# Side-chain swaps in a nanobody against archaeal elongation factor 1-beta

The target, archaeal elongation factor 1-beta: MNGMGRLITRVKIMPADIDVNLDALVEKVKGKMPDGVQVKRYSKEPIAFGINALLLDMVMDEDTADTDSLEEGLRSIDGVGEVEIVSMSRESARL

The starting nanobody: EVQLVESGGGLVQAGGSLRLSCVASGITLSRRSNAWYRQPPGNERDWVATILGRIAMYADSVKGRFTVSRDNAKNTLYLQMNSLEPEDTATYYCWDAKSKIWGQGTLVTVSS

This is the structural model for those sequences.
């Protein structure tokens, strides 16, 4: 379909242990993403004092998006524990 | 060599309780993210609960009924399952996020 936008997939990543450096983990994620998938932004979500989860907004092409492959790829990265797709939304072309 | 060995599964009546154990060897579970997953017959493996340090997290379907805990002195992860329902029938797996190692699984069957 012409004018098809891109998907924003919000992903929550739990660290594999409490010593994982989340800023370094984001860099690993960026380096391992396939063509057409980009980290648009990230934030740290507090779970407890001194412990955060990583929250990623990932942009991907709607017609080639494969969230199962994305989730599997993320789980394979050193320092990544649980991976949860929190939401998916269409990136509006009118924004 | 890293191993995770689950036990405590079995047949239980609806409304009953079971406690699963996962004994680790070759790694020390302390400070890690450890999780329970389950695979219902003919279905994908679903997340159940995770413990990271002292913080426990649960899937919505088990909140209030299941409790994950870890005894670091025994290097053992536990899952206390109360108010069991037939939908809880599955093979339950222990997982260590840092090593990426799964246990062999223990079968839980909940009869109506």
């Amino acid at each position: 379909m012409n004018g098809m936008g891109r998907l924003i997939t919000r992903v929550k990543i739990m660290p594999a242990d409490i010593d994982v450096n989340l800023d370094a983990l984001v860099e690993k994620v960026k380096g391992k993403m396939p063509d057409g998938v980009q980290v648009k932004r990230y934030s740290k979500e507090p779970i407890a004092f001194g412990i955060n989860a990583l929250l990623l907004d990932m942009v991907m092409d709607e017609d080639t998006a494969d969230t199962d492959s994305l989730e599997e790829g993320l789980r394979s990265i050193d320092g990544v524990g649980e991976v949860e797709i929190v939401s998916m939304s269409r990136e509006s072309a009118r924004l | 060599e890293v191993q995770l060995v689950e036990s405590g599964g079995g047949l239980v009546q609806a409304g009953g309780s079971l406690r699963l154990s996962c004994v680790a060897s070759g790694i020390t579970l302390s400070r890690r993210s450890n999780a329970w997953y389950r695979q219902p017959p003919g279905n994908e493996r679903d997340w159940v609960a995770t413990i990271l340090g002292r913080i426990a997290m649960y899937a919505d379907s088990v909140k209030g009924r299941f409790t994950v805990s870890r005894d670091n002195a025994k290097n053992t992860l536990y899952l206390q399952m109360n108010s069991l329902e037939p939908e809880d029938t599955a093979t339950y797996y222990c997982w260590d996020a840092k090593s990426k190692i799964w246990g062999q699984g223990t079968l839980v069957t909940v009869s109506s």

The site centers on the target's Met14 to Asp19 stretch, which runs from a strand into a loop. Beside it lie the Ile47 to Ile51 segment and a surface running from helical Arg75 to strand residues Val80, Gly81 and Glu82. All three CDRs take part. Numbering is sequential along each chain and follows no antibody scheme.

Every structure and binding outcome here comes from a prediction model, not from measurement. Each mutant is compared with the template, meaning the best design up to that point.

## The surface around target Ala16 and Glu82

The CDR3 swap p.Ala97Ser gives a poorer predicted binder. In the template, the binder's Ala97 rests against target Ala16, whereas the mutant cannot be placed reliably on the target. Serine adds a hydroxyl that needs a hydrogen-bond partner, which a small nonpolar contact probably cannot supply.

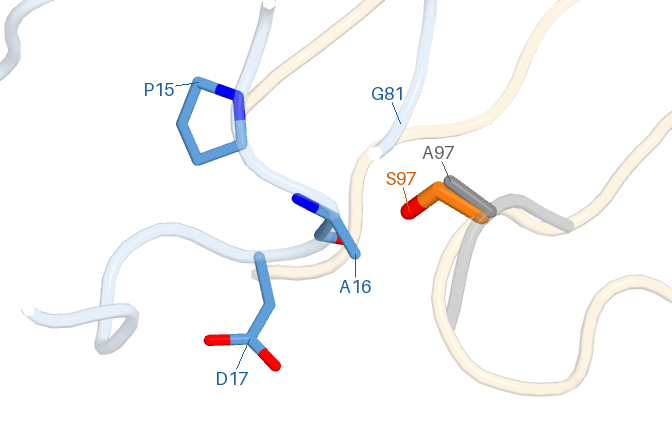
The p.Ala97Ser mutant laid onto the template's pose near target Ala16 and Gly81, with the old side chain gray, the new one orange and target residues blue. Dashes in these pictures mark polar contacts in a single prediction; some don't hold up in repeat predictions, and the text doesn't count them.

With p.Leu52Ser in CDR2, the result is a poorer predicted binder. The binder's Leu52 nestles among target Pro15, Asp17, Ile18 and Ile51. No dependable pose emerges with serine, which is likely too short and polar for this largely hydrophobic pocket.

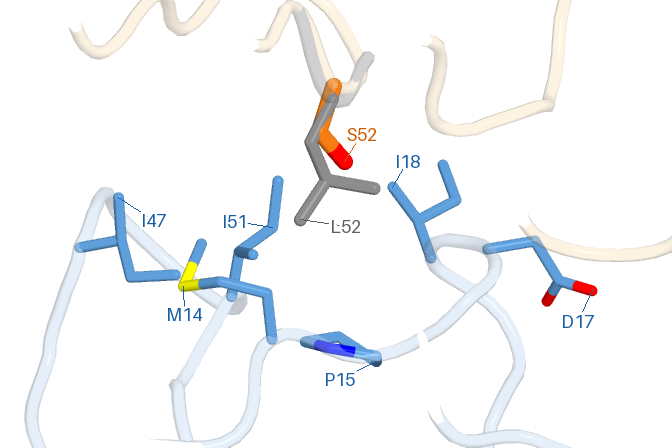
The p.Leu52Ser mutant overlaid on the template's pose, with target Pro15, Asp17, Ile18 and Ile51.

Also in CDR2, p.Thr50Ala makes a poorer predicted binder. The binder's Thr50 lies against target Glu82 and hydrogen-bonds to it. Alanine has no side-chain donor for that carboxylate, which may be why the modelled complex becomes uncertain.

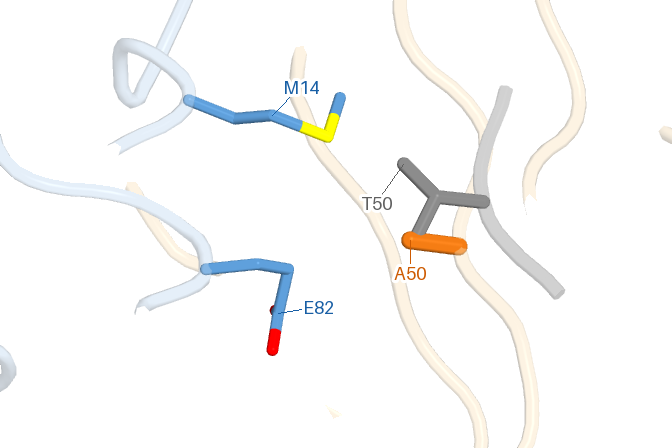
The p.Thr50Ala swap beside target Met14 and Glu82.

The CDR1 mutant p.Arg32Val is a poorer predicted binder. The binder's Arg32 only grazes target Ala16 and Asp17, yet with valine the model finds no convincing arrangement. Such light contact does not explain the loss, though a positive charge near Asp17 could help at a distance.

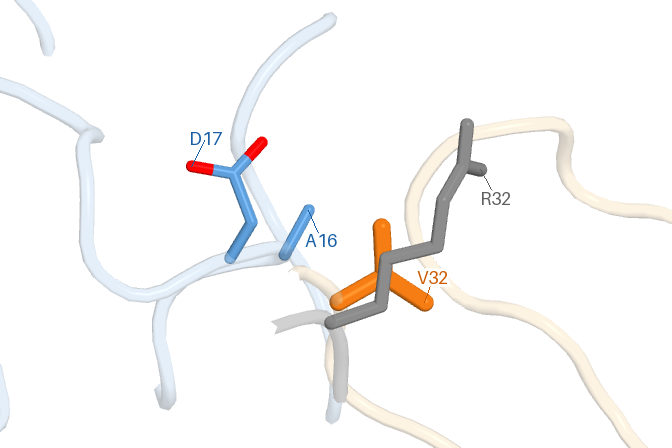
The p.Arg32Val mutant superimposed on the template's pose, near target Ala16 and Asp17.

A poorer predicted binder comes from p.Trp95Met in CDR3. The binder's Trp95 covers target Gly81 and Glu82, and the methionine mutant has no well-defined pose. Glycine leaves the strand's backbone exposed, and a broad, rigid ring plausibly covers it better than a thin, flexible chain.

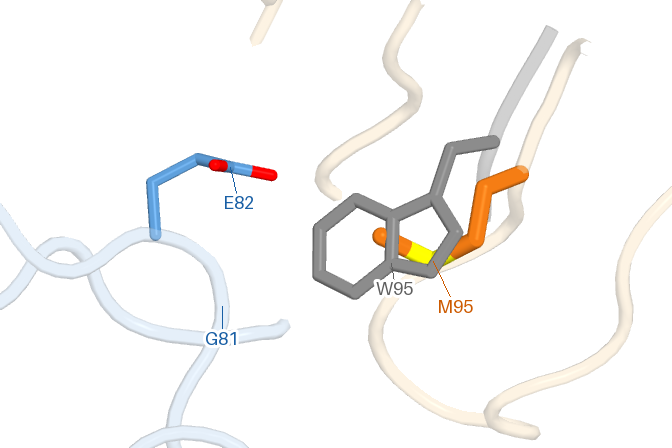
The p.Trp95Met swap over target Gly81 and Glu82.

Back in CDR1, p.Arg32Ser yields a poorer predicted binder. The arginine's faint contact with target Ala16 and Asp17 gives way to an uncertain complex. Since a small polar residue fares like valine, the trouble seems to be the loss of arginine itself.

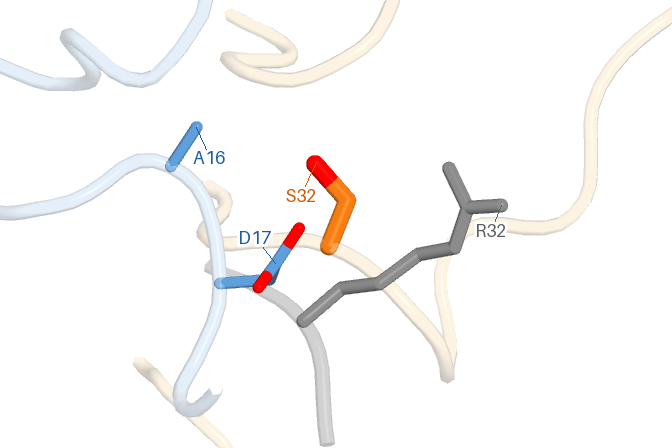
The p.Arg32Ser swap near target Ala16 and Asp17.

The CDR2 mutant p.Met57Trp is neither a better nor a poorer predicted binder. The binder's Met57 touches target Met14, and tryptophan keeps that contact while reaching target Ile47. The bulk is tolerated without evident gain, so the template keeps methionine.

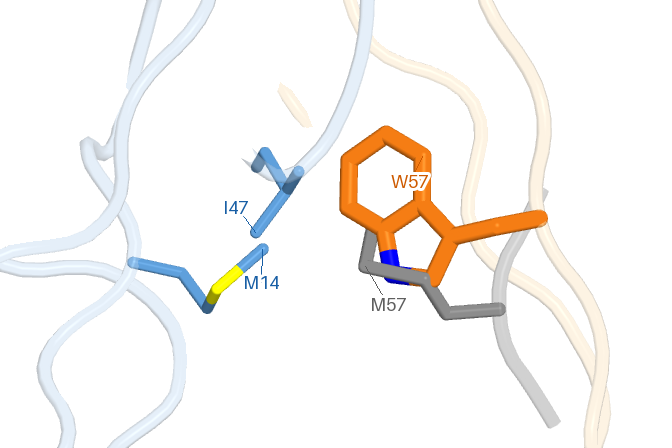
The p.Met57Trp swap with target Met14 and Ile47.

Introducing p.Thr50Arg produces a better predicted binder. The binder's residue 50 still lies against target Glu82, but threonine's hydrogen bond becomes a salt bridge. The binder's framework Tyr37 gains a hydrogen bond to that glutamate, while its Ser33 loses one. Taken with the alanine result, this suggests that Glu82 favors a hydrogen-bond donor here, especially a charged one. This mutant becomes the template.

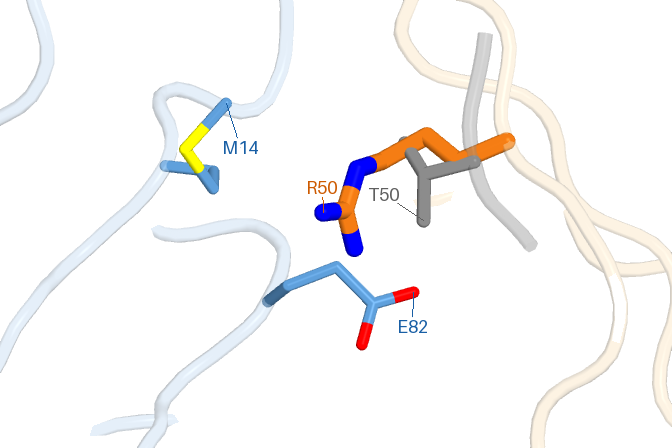
The p.Thr50Arg swap with target Glu82 and Met14.

## CDR1 along the target's acidic loop

The p.Arg31Tyr mutant is a much poorer predicted binder. The binder's Arg31 forms a salt bridge with target Asp19, leans on Ile18 and shares a backbone hydrogen bond with it. With tyrosine, no trustworthy pose remains. The backbone bond is open to tyrosine in principle, so the lost charge pairing is a likely cause.

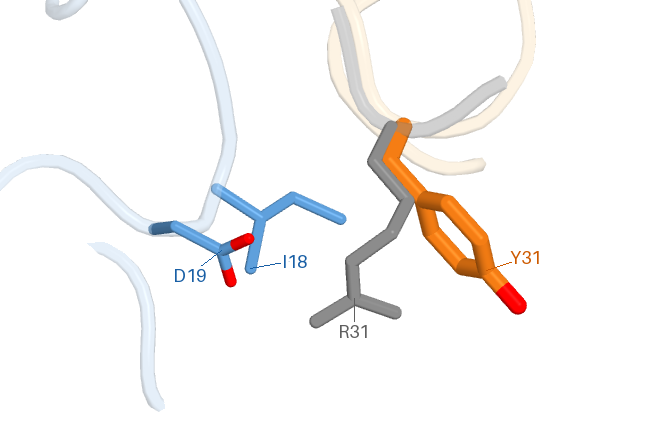
The p.Arg31Tyr swap beside target Ile18 and Asp19.

Next door, p.Arg32Tyr gives a poorer predicted binder. In this template the binder's Arg32 sits against target Asp17, while tyrosine only skims Ala16 and Asp17. The binder's Ser33 and Ala35 gain contacts with target Glu82, and its Tyr37 bonds to the backbone of target Val83. However, the binder's Arg31 loses its hold on target Ile18 and Asp19, so Arg32 may help keep its neighbor in position.

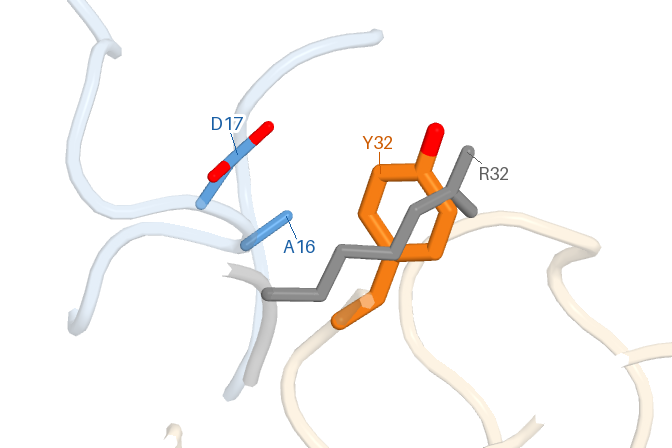
The p.Arg32Tyr swap near target Ala16 and Asp17.

## CDR2 and the target's Ile47 to Ile51 segment

With p.Ile55Leu, the nanobody becomes a better predicted binder. The binder's Ile55 touches target Ala48, whereas leucine settles against target Ile47 and Ile51. The binder's Arg54 also meets target Phe49, although its Met57 comes away from target Met14 and Ile47. Leucine branches farther from the backbone, which probably suits these larger hydrophobic partners. The swap joins Arg50 in the template.

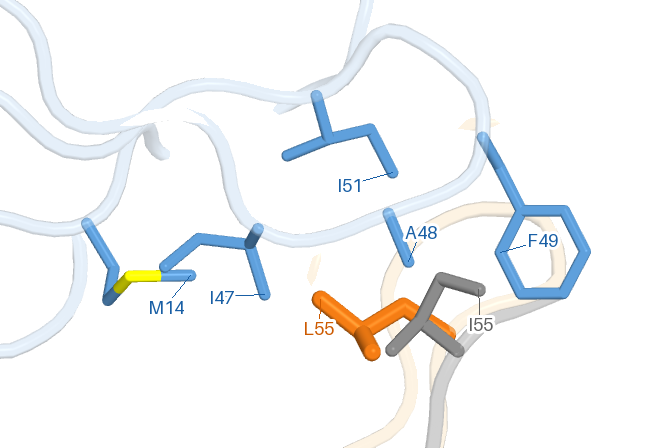
The p.Ile55Leu swap among target Ile47, Ala48, Phe49 and Ile51.

The neighboring p.Arg54Phe gives a comparable predicted binder. The binder's Arg54 lies along target Phe49, while phenylalanine contacts target Ile51 instead. The binder's Leu55, Met57 and Trp95 pick up contacts with target Ala48, Met14 and Glu82, respectively. These rearrangements bring no clear advantage, and arginine stays.

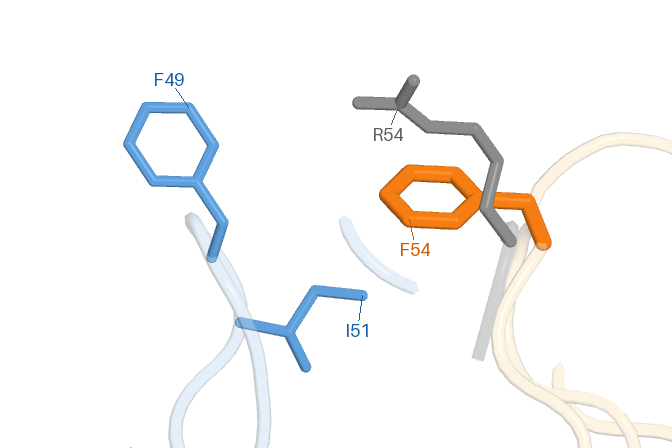
The p.Arg54Phe swap with target Phe49 and Ile51.

## CDR1 and CDR2 around target Met14 to Asp17

A much poorer predicted binder results from p.Arg32Met. The binder's Arg32 merely brushes target Ala16 and Asp17 in this template, but the methionine mutant cannot be docked with any certainty. Methionine is long and flexible too, so length alone seems insufficient. Every replacement tried here removes the charged guanidinium group, which may complement the acidic target loop or support CDR1's shape.

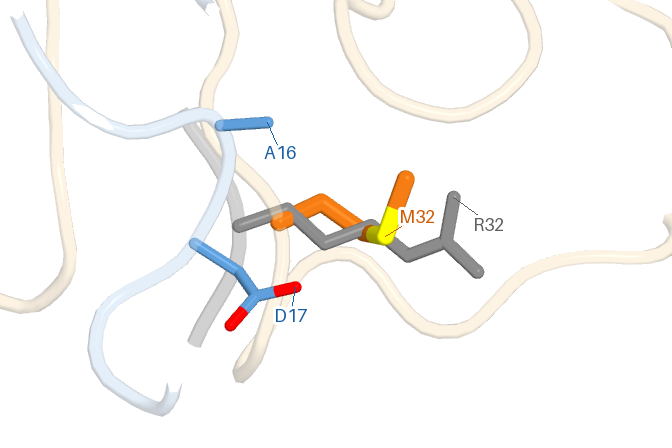
The p.Arg32Met mutant laid onto the template's pose, near target Ala16 and Asp17.

Making p.Ile51Val in the binder's CDR2 gives a better predicted binder. Neither side chain keeps a consistent contact with the target, so the contacts do not explain the gain. Removing a little bulk might adjust how the adjacent Arg50 and Leu52 are presented. Valine is carried into the template.

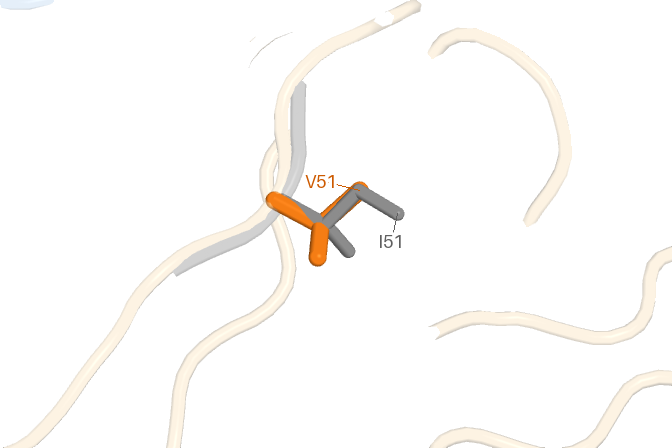
The binder's p.Ile51Val swap, with no target residue close enough to draw.

In CDR1, p.Ser33Tyr is a poorer predicted binder. The binder's Ser33 touches target Ala16 and forms a backbone hydrogen bond with it. Tyrosine preserves both and extends to target Met14, Gly81 and Glu82. The binder's Ala97 also reaches Gly81, but its Trp95 loses contact there. The ring may crowd the tryptophan, costing more than the added surface returns.

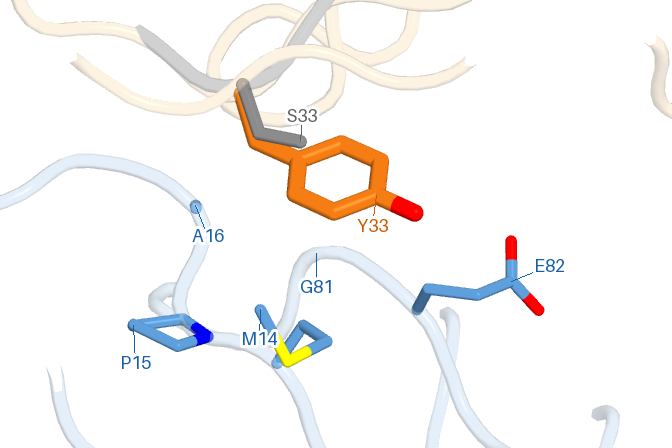
The p.Ser33Tyr swap among target Met14, Ala16, Gly81 and Glu82.

The conservative-looking p.Leu52Val makes a much poorer predicted binder. The binder's Leu52 fits against target Pro15, Asp17, Ile18 and Ile51, and with valine the model no longer settles on a pose. Valine is nonpolar but shorter, so this pocket appears to need reach as well as hydrophobicity.

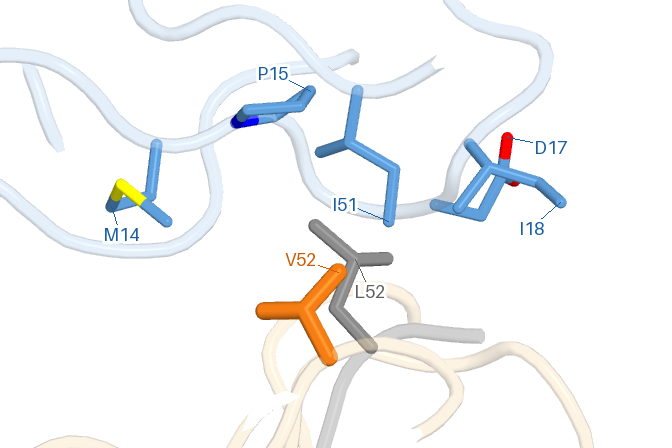
The p.Leu52Val swap with target Pro15, Asp17, Ile18 and Ile51.

## CDR3 beside target Arg75

For p.Lys100Gln, the outcome is a poorer predicted binder. The binder's Lys100 hydrogen-bonds to the backbone of target Arg75, Ile77 and Val80 and rests against Arg75 and Ser76. Glutamine makes only glancing contact with target Arg75, Val80 and Gly81. Backbone carbonyls near the end of a helix often favor a positive group, and the shorter, neutral amide probably cannot match lysine's amine.

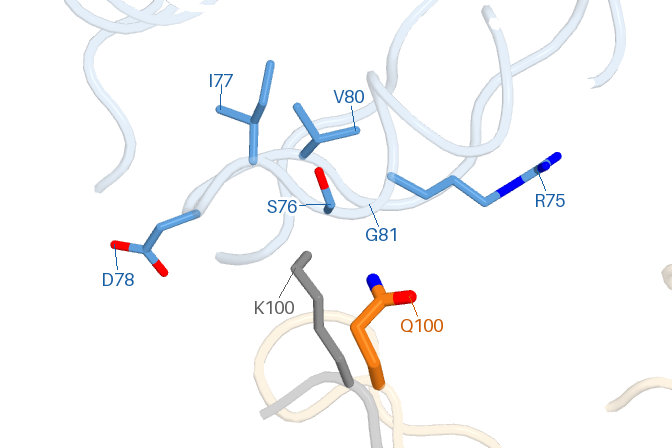
The p.Lys100Gln swap with target Arg75, Ser76, Ile77, Val80 and Gly81.

## The nonpolar patch around target Pro15

The p.Leu52Phe mutant is a much poorer predicted binder. Phenylalanine retains leucine's contacts with target Pro15, Asp17, Ile18 and Ile51 and adds Ile47. Meanwhile the binder's Ser33, Arg54 and Leu55 lose their packing against target Ala16, Phe49 and Ile51, respectively. The ring seems to prop the surfaces apart. Together with serine and valine, it points to a pocket closely matched to leucine's size and shape.

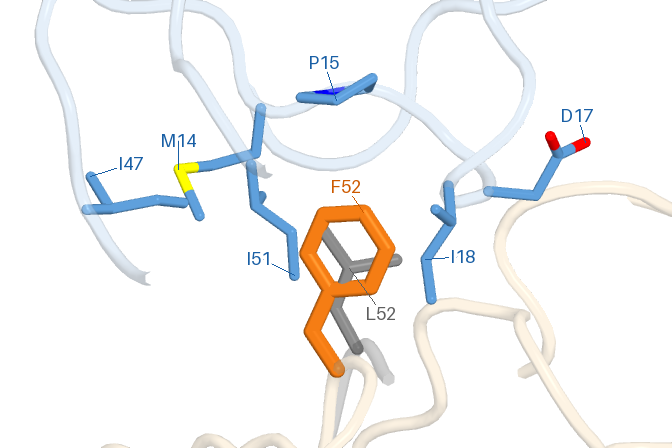
The p.Leu52Phe swap among target Pro15, Asp17, Ile18, Ile47 and Ile51.

In CDR1, p.Ser33Leu gives a better predicted binder. Leucine keeps serine's contact and backbone hydrogen bond with target Ala16 and adds packing against target Met14 and Glu82. The binder's Met57 regains Met14, and its Ala97 reaches target Gly81. Unlike tyrosine, leucine leaves the binder's Trp95 on Gly81, suggesting that it fills the gap without crowding. This swap is kept.

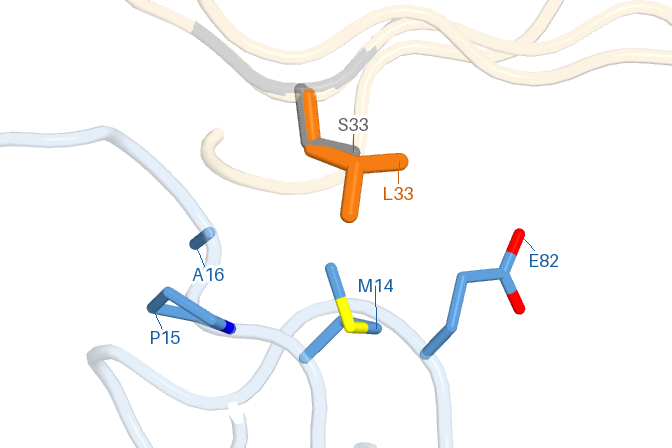
The p.Ser33Leu swap with target Met14, Pro15, Ala16 and Glu82.

## What the target wants from a binder

The best design is p.Ser33Leu/p.Thr50Arg/p.Ile51Val/p.Ile55Leu, a much better predicted binder than the starting nanobody, with a confidently modelled interface.

Its sequence: EVQLVESGGGLVQAGGSLRLSCVASGITLSRRLNAWYRQPPGNERDWVARVLGRLAMYADSVKGRFTVSRDNAKNTLYLQMNSLEPEDTATYYCWDAKSKIWGQGTLVTVSS

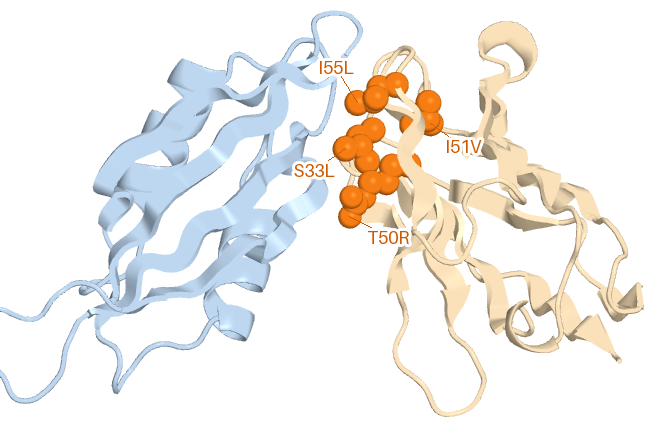
The whole final complex, with the target pale blue, the binder pale orange and the side chains that differ from the start as orange spheres.

The predictions favor a closely fitted nonpolar center. That means leucine at binder position 52 against target Pro15, Ile18 and Ile51, at 55 against target Ile47 and Ile51, and at 33 across target Met14 and Ala16. The binder's broad Trp95 covers target Gly81 and Glu82, with the small, nonpolar Ala97 nearby. Valine is favored at binder position 51, although it makes no steady contact.

Around that center, the predictions favor positive side chains: the binder's Arg31 for target Asp19, Arg50 for Glu82, and Lys100 for the backbone near Arg75. The binder's Arg32 is preferred over every replacement tried, despite its light contact. Its Lys98 pairs with target Asp17 and its Tyr37 bonds to Glu82, but neither is tested by a swap. Binder positions 54 and 57 each tolerate an aromatic residue without benefit.

The changes to avoid, by these predictions, are neutralizing binder positions 31, 32 or 100, removing the donor at 50, shrinking 52 or 95, making 97 polar, and putting a ring at 33 or 52. A side chain that touches more of the target can still give a poorer predicted binder when its neighbors lose their hold.